# Swapping side chains on a nanobody against a Micromonospora acyl carrier protein

The target, an acyl carrier protein from Micromonospora: MTAATPPVVRPLENVVPTDVQLTETIRSAWLDVLELADCADTDNFFDLGGNSLSAVLLVAQLEERLQVEVPLDAIFFEGTLAAVTAACTSELQNR

The starting nanobody, numbered sequentially along its chain: QVQLVESGGGLVQAGGSLRLSCAASGRISDIHTYGWFRQAPGKERDIVAAIWKRGDRIYYADSVKGRFTISRDNAKNTVYLQMNSLKPEDTAVYYCNAIAVRGKDYSFFVSWGQGTQVTVSS

Predicted starting complex, target first:
Amino acid sequence: MTAATPPVVRPLENVVPTDVQLTETIRSAWLDVLELADCADTDNFFDLGGNSLSAVLLVAQLEERLQVEVPLDAIFFEGTLAAVTAACTSELQNR
Amino acid sequence: QVQLVESGGGLVQAGGSLRLSCAASGRISDIHTYGWFRQAPGKERDIVAAIWKRGDRIYYADSVKGRFTISRDNAKNTVYLQMNSLKPEDTAVYYCNAIAVRGKDYSFFVSWGQGTQVTVSS
């Protein structure tokens, strides 16, 4: 098994995850929780087979990975990968 | 690795109140989320409320907002569900739930209690 290498942070610059890196982290957690290989940004979590348990799991994973408070309405009300990504991006900018 | 034991269910008249308790034991230090779910006959088990470790974030299903309150007592490793203004449609088996997130790969582990029956009569 191969361990993942963490990102390198340079001392003279704050390394903020790029929008691409953040999007991939969120998408990876989304797909892992749903046990899917692929999805569209506009797909709804619950239409893809998610349920209330998997939604709770997704929030828990994202908060541990990103170290932010995930806005719950992005999942439980809006429900799309795009909405979750936008909400998490906003939380990271405000921390 | 986590044991969850619910208590506090019972029969109550519509408009009444009950308080459910869930005592957690075992490998509880890396629990990220506690939740209450319920299952009525012929229906799927569905969320009632959840409380996340980060910021004590709390979610309530729309059907229980303003009537139910989830809380935790970290000294007792216990999660509560205060249920007020109960309705017959709240009748269900209520399950305590815990989610741990562990390791560099962020593996998740789900634990459930045995369930406690809540019956709300008209």
């Amino acid at each position: 098994m191969t361990a993942a290498t963490p990102p390198v942070v340079r001392p003279l610059e704050n390394v903020v995850p790029t929008d691409v890196q953040l999007t991939e982290t969120i998408r990876s957690a989304w797909l892992d929780v749903l046990e899917l290989a692929d999805c569209a940004d506009t797909d709804n979590f619950f239409d893809l087979g998610g349920n209330s348990l998997s939604a709770v799991l997704l929030v828990a994973q994202l908060e541990e990975r990103l170290q932010v408070e995930v806005p719950l309405d992005a999942i439980f009300f809006e429900g799309t990968l795009a909405a979750v990504t936008a909400a998490c991006t906003s939380e990271l900018q405000n921390r | 690795q986590v044991q969850l034991v619910e208590s506090g269910g019972g029969l109550v008249q519509a408009g009444g109140s009950l308080r459910l308790s869930c005592a957690a034991s075992g490998r509880i230090s890396d629990i990220h989320t506690y939740g209450w779910f319920r299952q009525a006959p012929g229906k799927e088990r569905d969320i009632v409320a959840a409380i996340w470790k980060r910021g004590d974030r709390i979610y309530y299903a729309d059907s229980v907002k303003g009537r139910f309150t989830i809380s935790r007592d970290n000294a007792k490793n216990t999660v509560y569900l205060q249920m007020n203004s109960l309705k017959p449609e709240d009748t269900a088996v209520y399950y305590c739930n815990a989610i741990a997130v562990r390791g560099k790969d962020y593996s998740f582990f789900v634990s459930w209690g045995q369930g406690t029956q809540v019956t709300v009569s008209s």

Every structure and binding effect described here was predicted by computation, not measured.

## The hydrophobic patch and the edge of CDR2

The first candidate combined I99->N and D105->Y in CDR3, and it ranked far worse than the start. I99 had rested against the target's V56 and L57, while asparagine kept only L57. Position 105 went from grazing the target's R65 to having no stable contact. Putting a polar amide on a hydrophobic patch was the likelier cost, though the swaps were not separated.

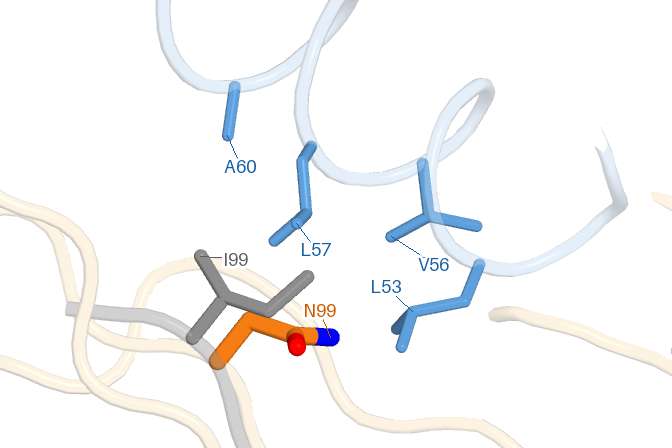
I99->N near the target's V56 and L57, with the old side chain in gray, the new one in orange and target residues in blue. In every panel, a dashed line is a polar contact in that particular model; the text counts only contacts that most of the models share.

With W52->V and R57->Y in CDR2, the ranking hardly moved. Valine gave up the tryptophan's packing against the target's V56, V59 and L72. Tyrosine traded the arginine's salt bridge to target E69 for packing on P71 and L72 and a hydrogen bond to the L72 backbone, while binder I47 reached target F76. Gains may have offset losses, and the start remained the running best.

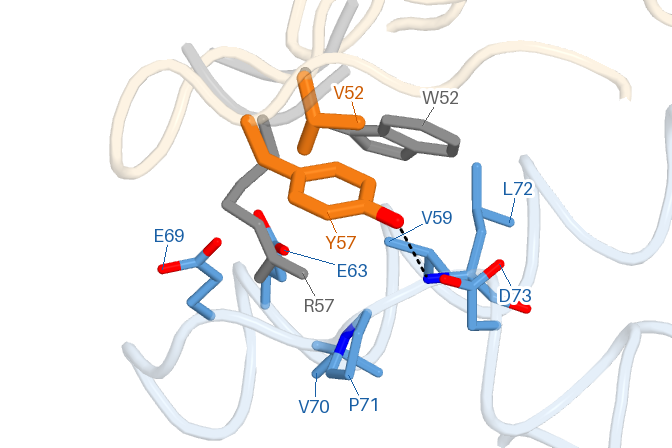
W52->V and R57->Y with the target's V59, E69, P71 and L72.

Pairing T33->S in CDR1 with R57->F gave a poorer predicted binder. Serine, a methyl group short of threonine, only brushed the target's V56. Phenylalanine lay against target V70 and P71 but could replace neither the E69 salt bridge nor the hydrogen bond to the V70 backbone. Binder K53 also lost its salt bridge to target E64, so several losses could have contributed.

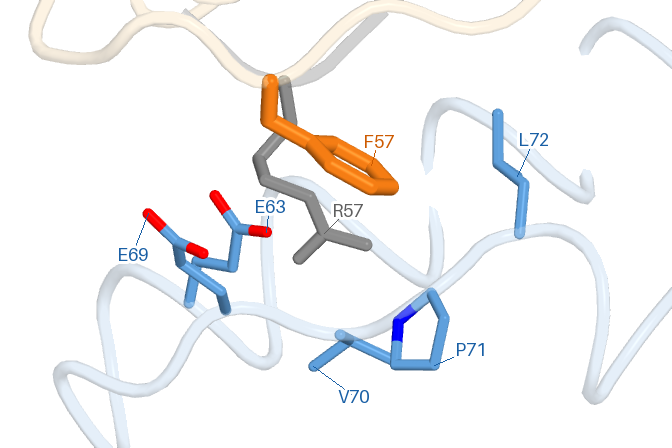
R57->F beside the target's E69, V70 and P71.

The candidate carrying H32->Y and R57->K also ranked worse. In CDR1, H32 had sat against the target's A60, E63 and E64; tyrosine hydrogen-bonded to E63 but left E64. Lysine kept the bond to the target's V70 backbone, touched L72 and moved the salt bridge from E69 to E63. Since the positive charge was conserved, the larger ring at 32 was a reasonable suspect.

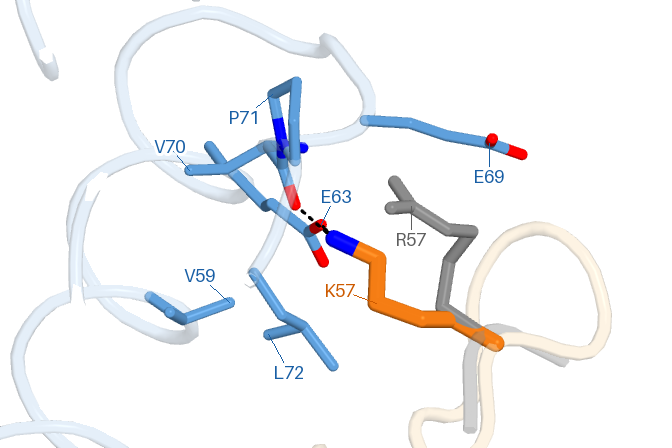
R57->K among the target's E63, E69, V70 and L72.

R57->S with Y59->W left the design about as likely to bind, by the model. Serine held only a hydrogen bond to the target's E69. Tryptophan preserved the tyrosine's packing on target L72 and F76 and added a hydrogen bond to D73. Either the arginine's salt bridge was dispensable or the new bond made up for it.

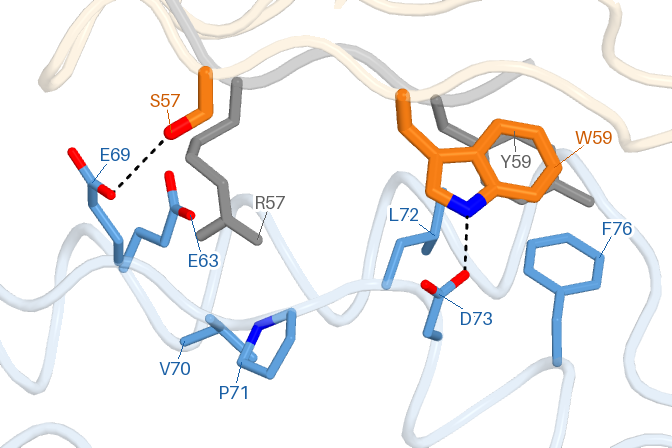
R57->S and Y59->W with the target's E69, L72, D73 and F76.

## The acidic helix and its neighboring loop

H32->W together with G55->R ranked far worse. Arginine gave CDR2 a salt bridge to the target's E69 where glycine had made no lasting contact. Tryptophan, however, lost touch with target E64, and both the K53 bridge to that residue and the T33 contact with target V56 disappeared. A bulky ring may have disturbed the binder's seating on the helix, and a new ion pair did not rescue the candidate.

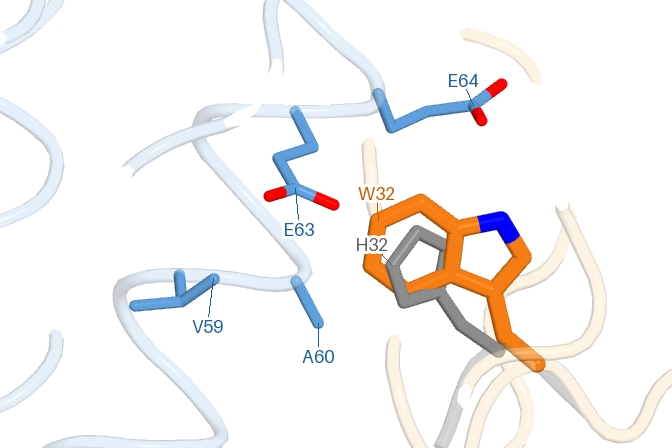
H32->W against the target's A60, E63 and E64.

Y59->V and F108->Y made no real difference to the ranking. Valine no longer reached the target's L72 or F76, but binder W52 picked up F76, perhaps covering the gap. In CDR3, tyrosine lay against the target's L57 and Q61 just as phenylalanine had. The start was still the running best.

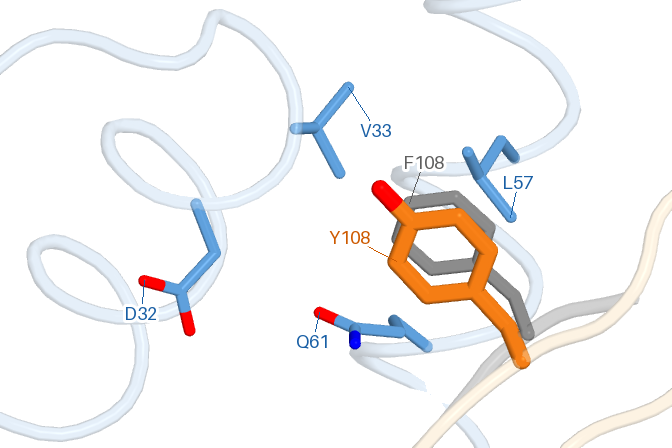
F108->Y next to the target's L57 and Q61.

The CDR2 swaps R54->I and G55->N produced a better predicted binder. Isoleucine kept the arginine's contacts with the target's Q67, V68 and E69 and added E63, while asparagine hydrogen-bonded to E69. Nearby, binder A50 met target V56, and W52 gained both a hydrogen bond to the V56 backbone and contact with F76. The pair seemed to seat the whole loop more closely, and both swaps were carried forward in the new running best.

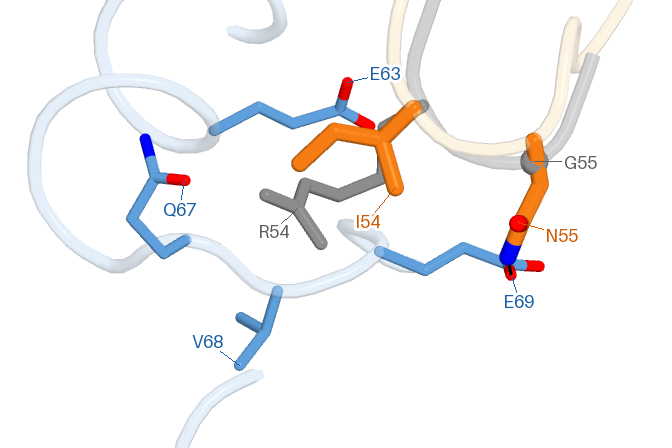
R54->I and G55->N with the target's E63, Q67, V68 and E69.

Adding H32->F and I58->L made the design far less likely to bind, by the model. Phenylalanine, which has no hydrogen-bonding group, kept the target's A60 and E64 but lost E63. Position 58 only skimmed target L72 before and after. Binder F108 gained target A60, but K53 lost its E64 bridge, A50 lost V56 and I54 lost V68. Another large ring at 32 had coincided with disruption, although leucine could have altered CDR2 indirectly.

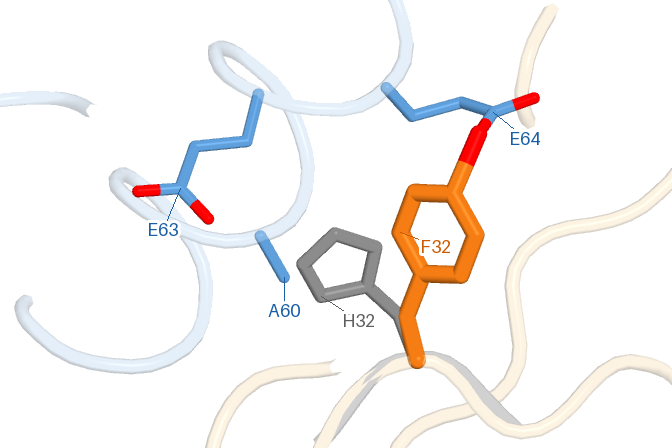
H32->F beside the target's A60, E63 and E64.

Next came I54->W with Y106->Q, which ranked worse than the running best. Tryptophan touched the same four target residues as isoleucine, so its extra bulk found no new partner. In CDR3, Y106 had lain against the target's E64 and R65 and made a backbone hydrogen bond to Q61; glutamine held none of these. Binder V101 also lost target A60. The contacts pointed mainly to the missing ring at 106.

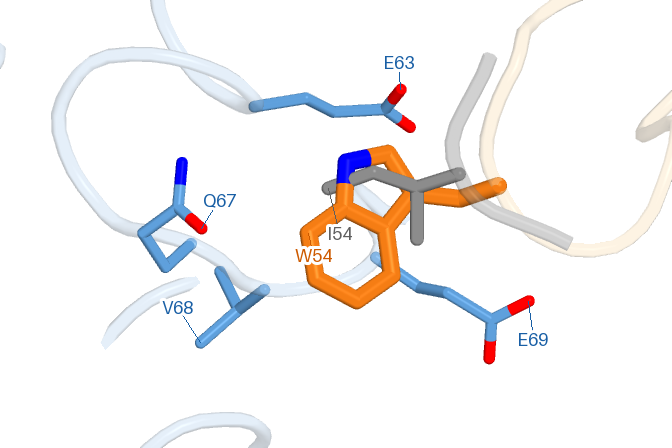
I54->W against the target's E63, Q67, V68 and E69.

## CDR3 and CDR1 along the helix

V101->I and R102->D raised the predicted likelihood of binding. Isoleucine, one carbon larger than valine, retained the target's A60 and E64 and also reached Q61. Neither arginine nor aspartate at 102 had a stable target contact, so the contacts did not explain any effect of that charge reversal. Fuller packing at 101 was plausible but not isolated, and both swaps joined the running best.

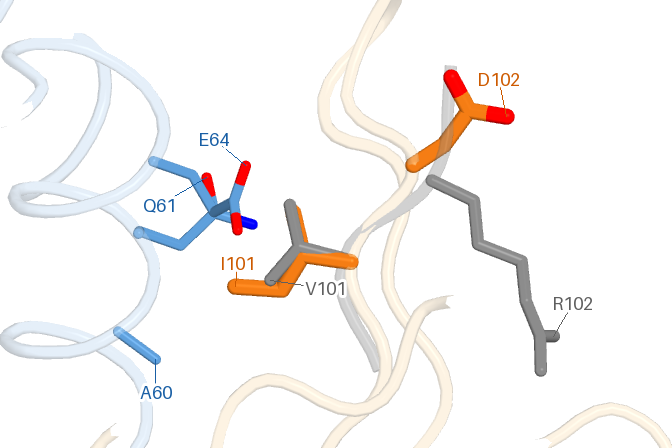
V101->I and R102->D, shown with the target's A60, Q61 and E64.

A poorer predicted binder came from H32->M and Y59->W. Tryptophan again bonded to the target's D73 and covered L72 as well as F76, but methionine only grazed A60 and E64. Binder T33 and A50 lost target V56, and W52 exchanged its bond to the V56 backbone for one to E63; F108 gained target A60 and Q61. Because Y59->W had earlier appeared in a neutral pair, suspicion fell more on methionine.

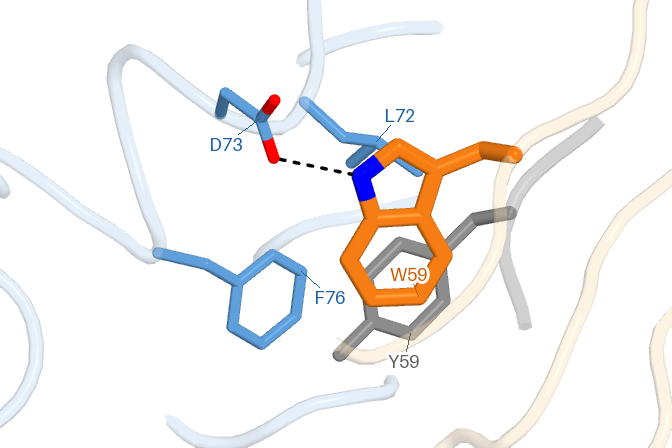
Y59->W with the target's L72, D73 and F76.

The ranking stayed about level with N97->F and Y106->F, and neither was kept. F106 reproduced the tyrosine's contacts with the target's Q61, E64 and R65, suggesting that the hydroxyl mattered little. N97 had hardly touched target L53, whereas F97 packed against V56. Binder I54 gained a backbone bond to target E63, but T33 lost V56, V110 lost L53 and I47 lost its backbone bond to S52. Contacts were rearranged without evident profit.

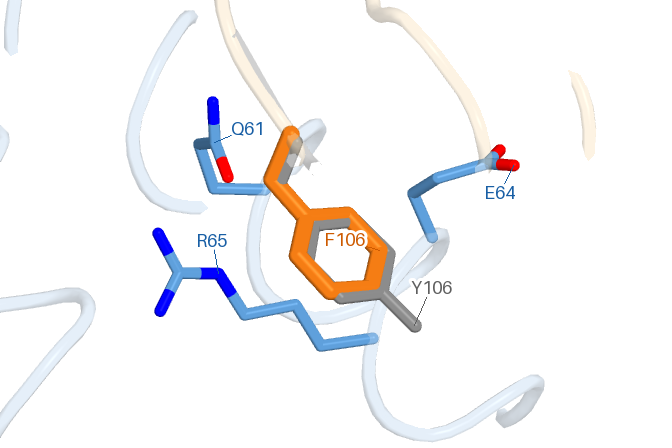
Y106->F alongside the target's Q61, E64 and R65.

H32->N with R57->K ranked better and became the running best. The small amide at 32 stayed against the target's A60 and hydrogen-bonded to both E63 and E64. Lysine kept the E69 salt bridge and L72 packing, though not the bond to the V70 backbone. Binder W52 gained contact with target E63, and the backbones of K53 and I54 bonded to it. R57->K had ranked worse alongside H32->Y, which hinted that asparagine made the difference, but the surrounding design had changed too.

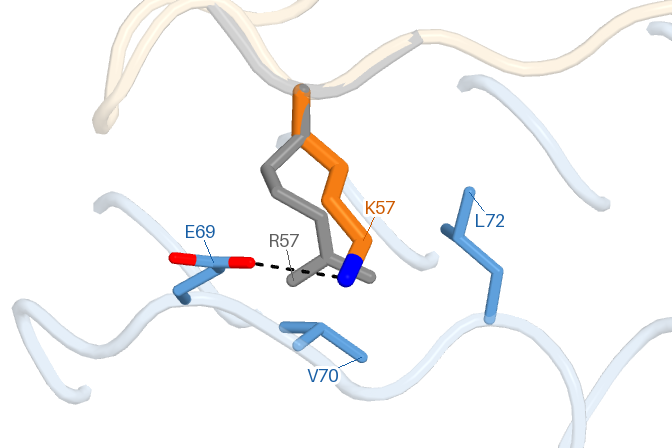
R57->K near the target's E69, V70 and L72, with the old binder laid onto the new pose.

## The aromatic at 106 and the surface around target V56

K104->Y and Y106->A left the nanobody less likely to bind, by the model. Position 104 had no lasting target contact with either side chain. Alanine preserved the backbone bond to the target's Q61 but lost the packing on E64 and R65. Binder N32 also lost its bond to target E64, and T33 left V56. As with glutamine, removing the ring at 106 looked like the main cost.

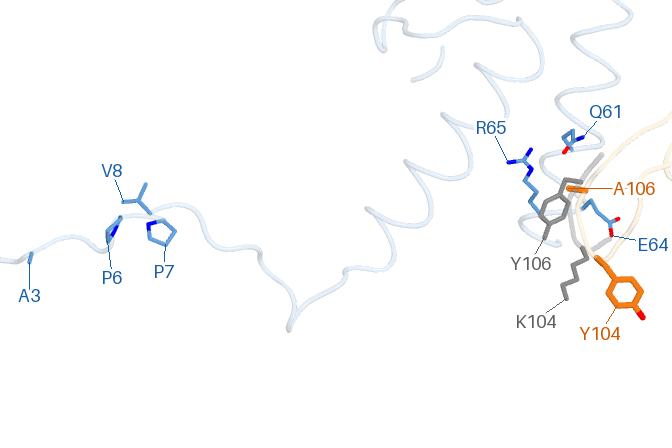
K104->Y and Y106->A, shown with the target's Q61, E64 and R65.

The combination of T33->V and N55->D ranked worse. Valine touched the target's V56 as threonine had. Aspartate replaced the hydrogen bond to target E69 with a negative charge close to both E63 and E69, which probably repelled it. Although binder K57 gained a bridge to target E63, N32 lost its A60 contact and E63 bond, and A50 lost V56.

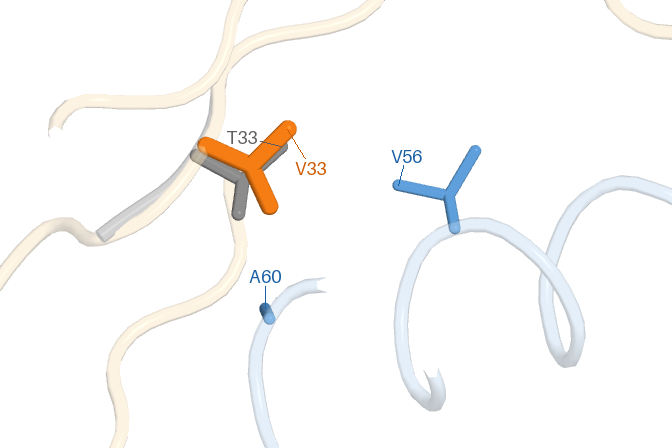
T33->V near the target's V56 and A60.

I58->L with I99->R gave a far poorer predicted binder. The complex could not be placed with confidence, so no new contacts could be read. Arginine would have brought a long, charged side chain to where isoleucine met the target's V56 and L57, a likely mismatch. Still, both candidates containing I58->L fell sharply, so that mild-looking swap could not be cleared.

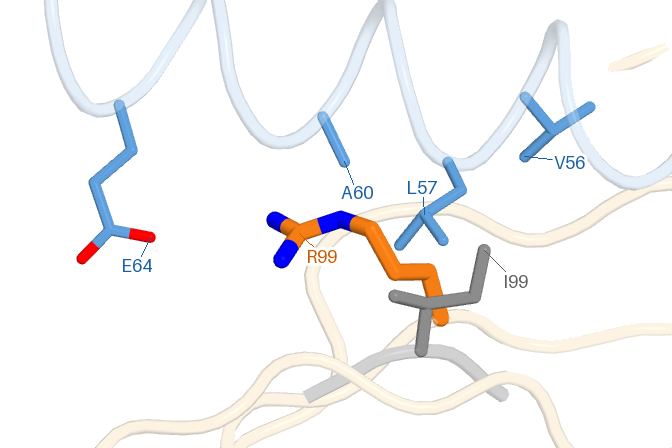
I99->R with the target's V56, L57, A60 and E64.

## The interface as a whole

The best design overall carried H32->N, R54->I, G55->N, R57->K, V101->I and R102->D. It ranked far better than the start, and its predicted interface was a confident one.

Its sequence: QVQLVESGGGLVQAGGSLRLSCAASGRISDINTYGWFRQAPGKERDIVAAIWKINDKIYYADSVKGRFTISRDNAKNTVYLQMNSLKPEDTAVYYCNAIAIDGKDYSFFVSWGQGTQVTVSS

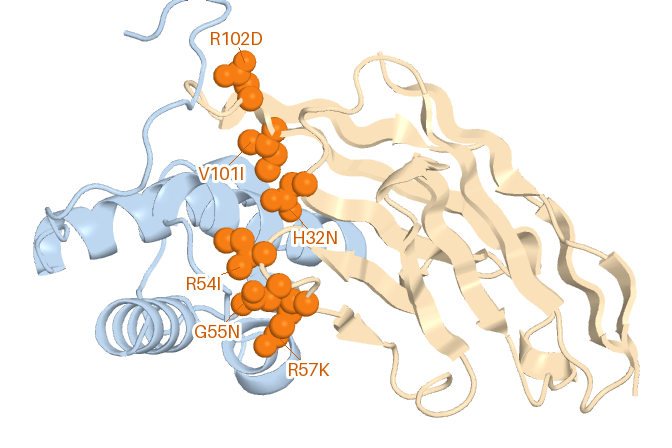
The final complex, with the target in pale blue, the binder in pale orange and side chains that differ from the start as orange spheres.

With every swap tested in a pair, single-position preferences remained inferences. On the target's L53, V56 and L57, the predictions favored hydrophobic cover, especially the binder's I99, supported by T33, A50, W52, F108, V110 and W112. Framework residues F37, D46 and I47 held the target's S52 throughout the best design's edge of that patch, although they were never varied.

Along target A60 to R65, the predictions favored a small hydrogen-bonding asparagine at binder position 32, isoleucine at 101 and an aromatic ring at 106, with K53 paired to target E64. At the target's Q67 to V70 loop, they favored isoleucine at 54 and a neutral hydrogen-bond donor at 55. Positions 57 and 59 were more forgiving, and even the loss of W52 was tolerated alongside R57->Y.

The predictions weighed against polar or charged residues at binder position 99, large rings or methionine at 32, loss of the ring at 106, and a negative charge at 55 beside the target's glutamates. Replacing T33 or I58 also accompanied poorer rankings each time it was tried.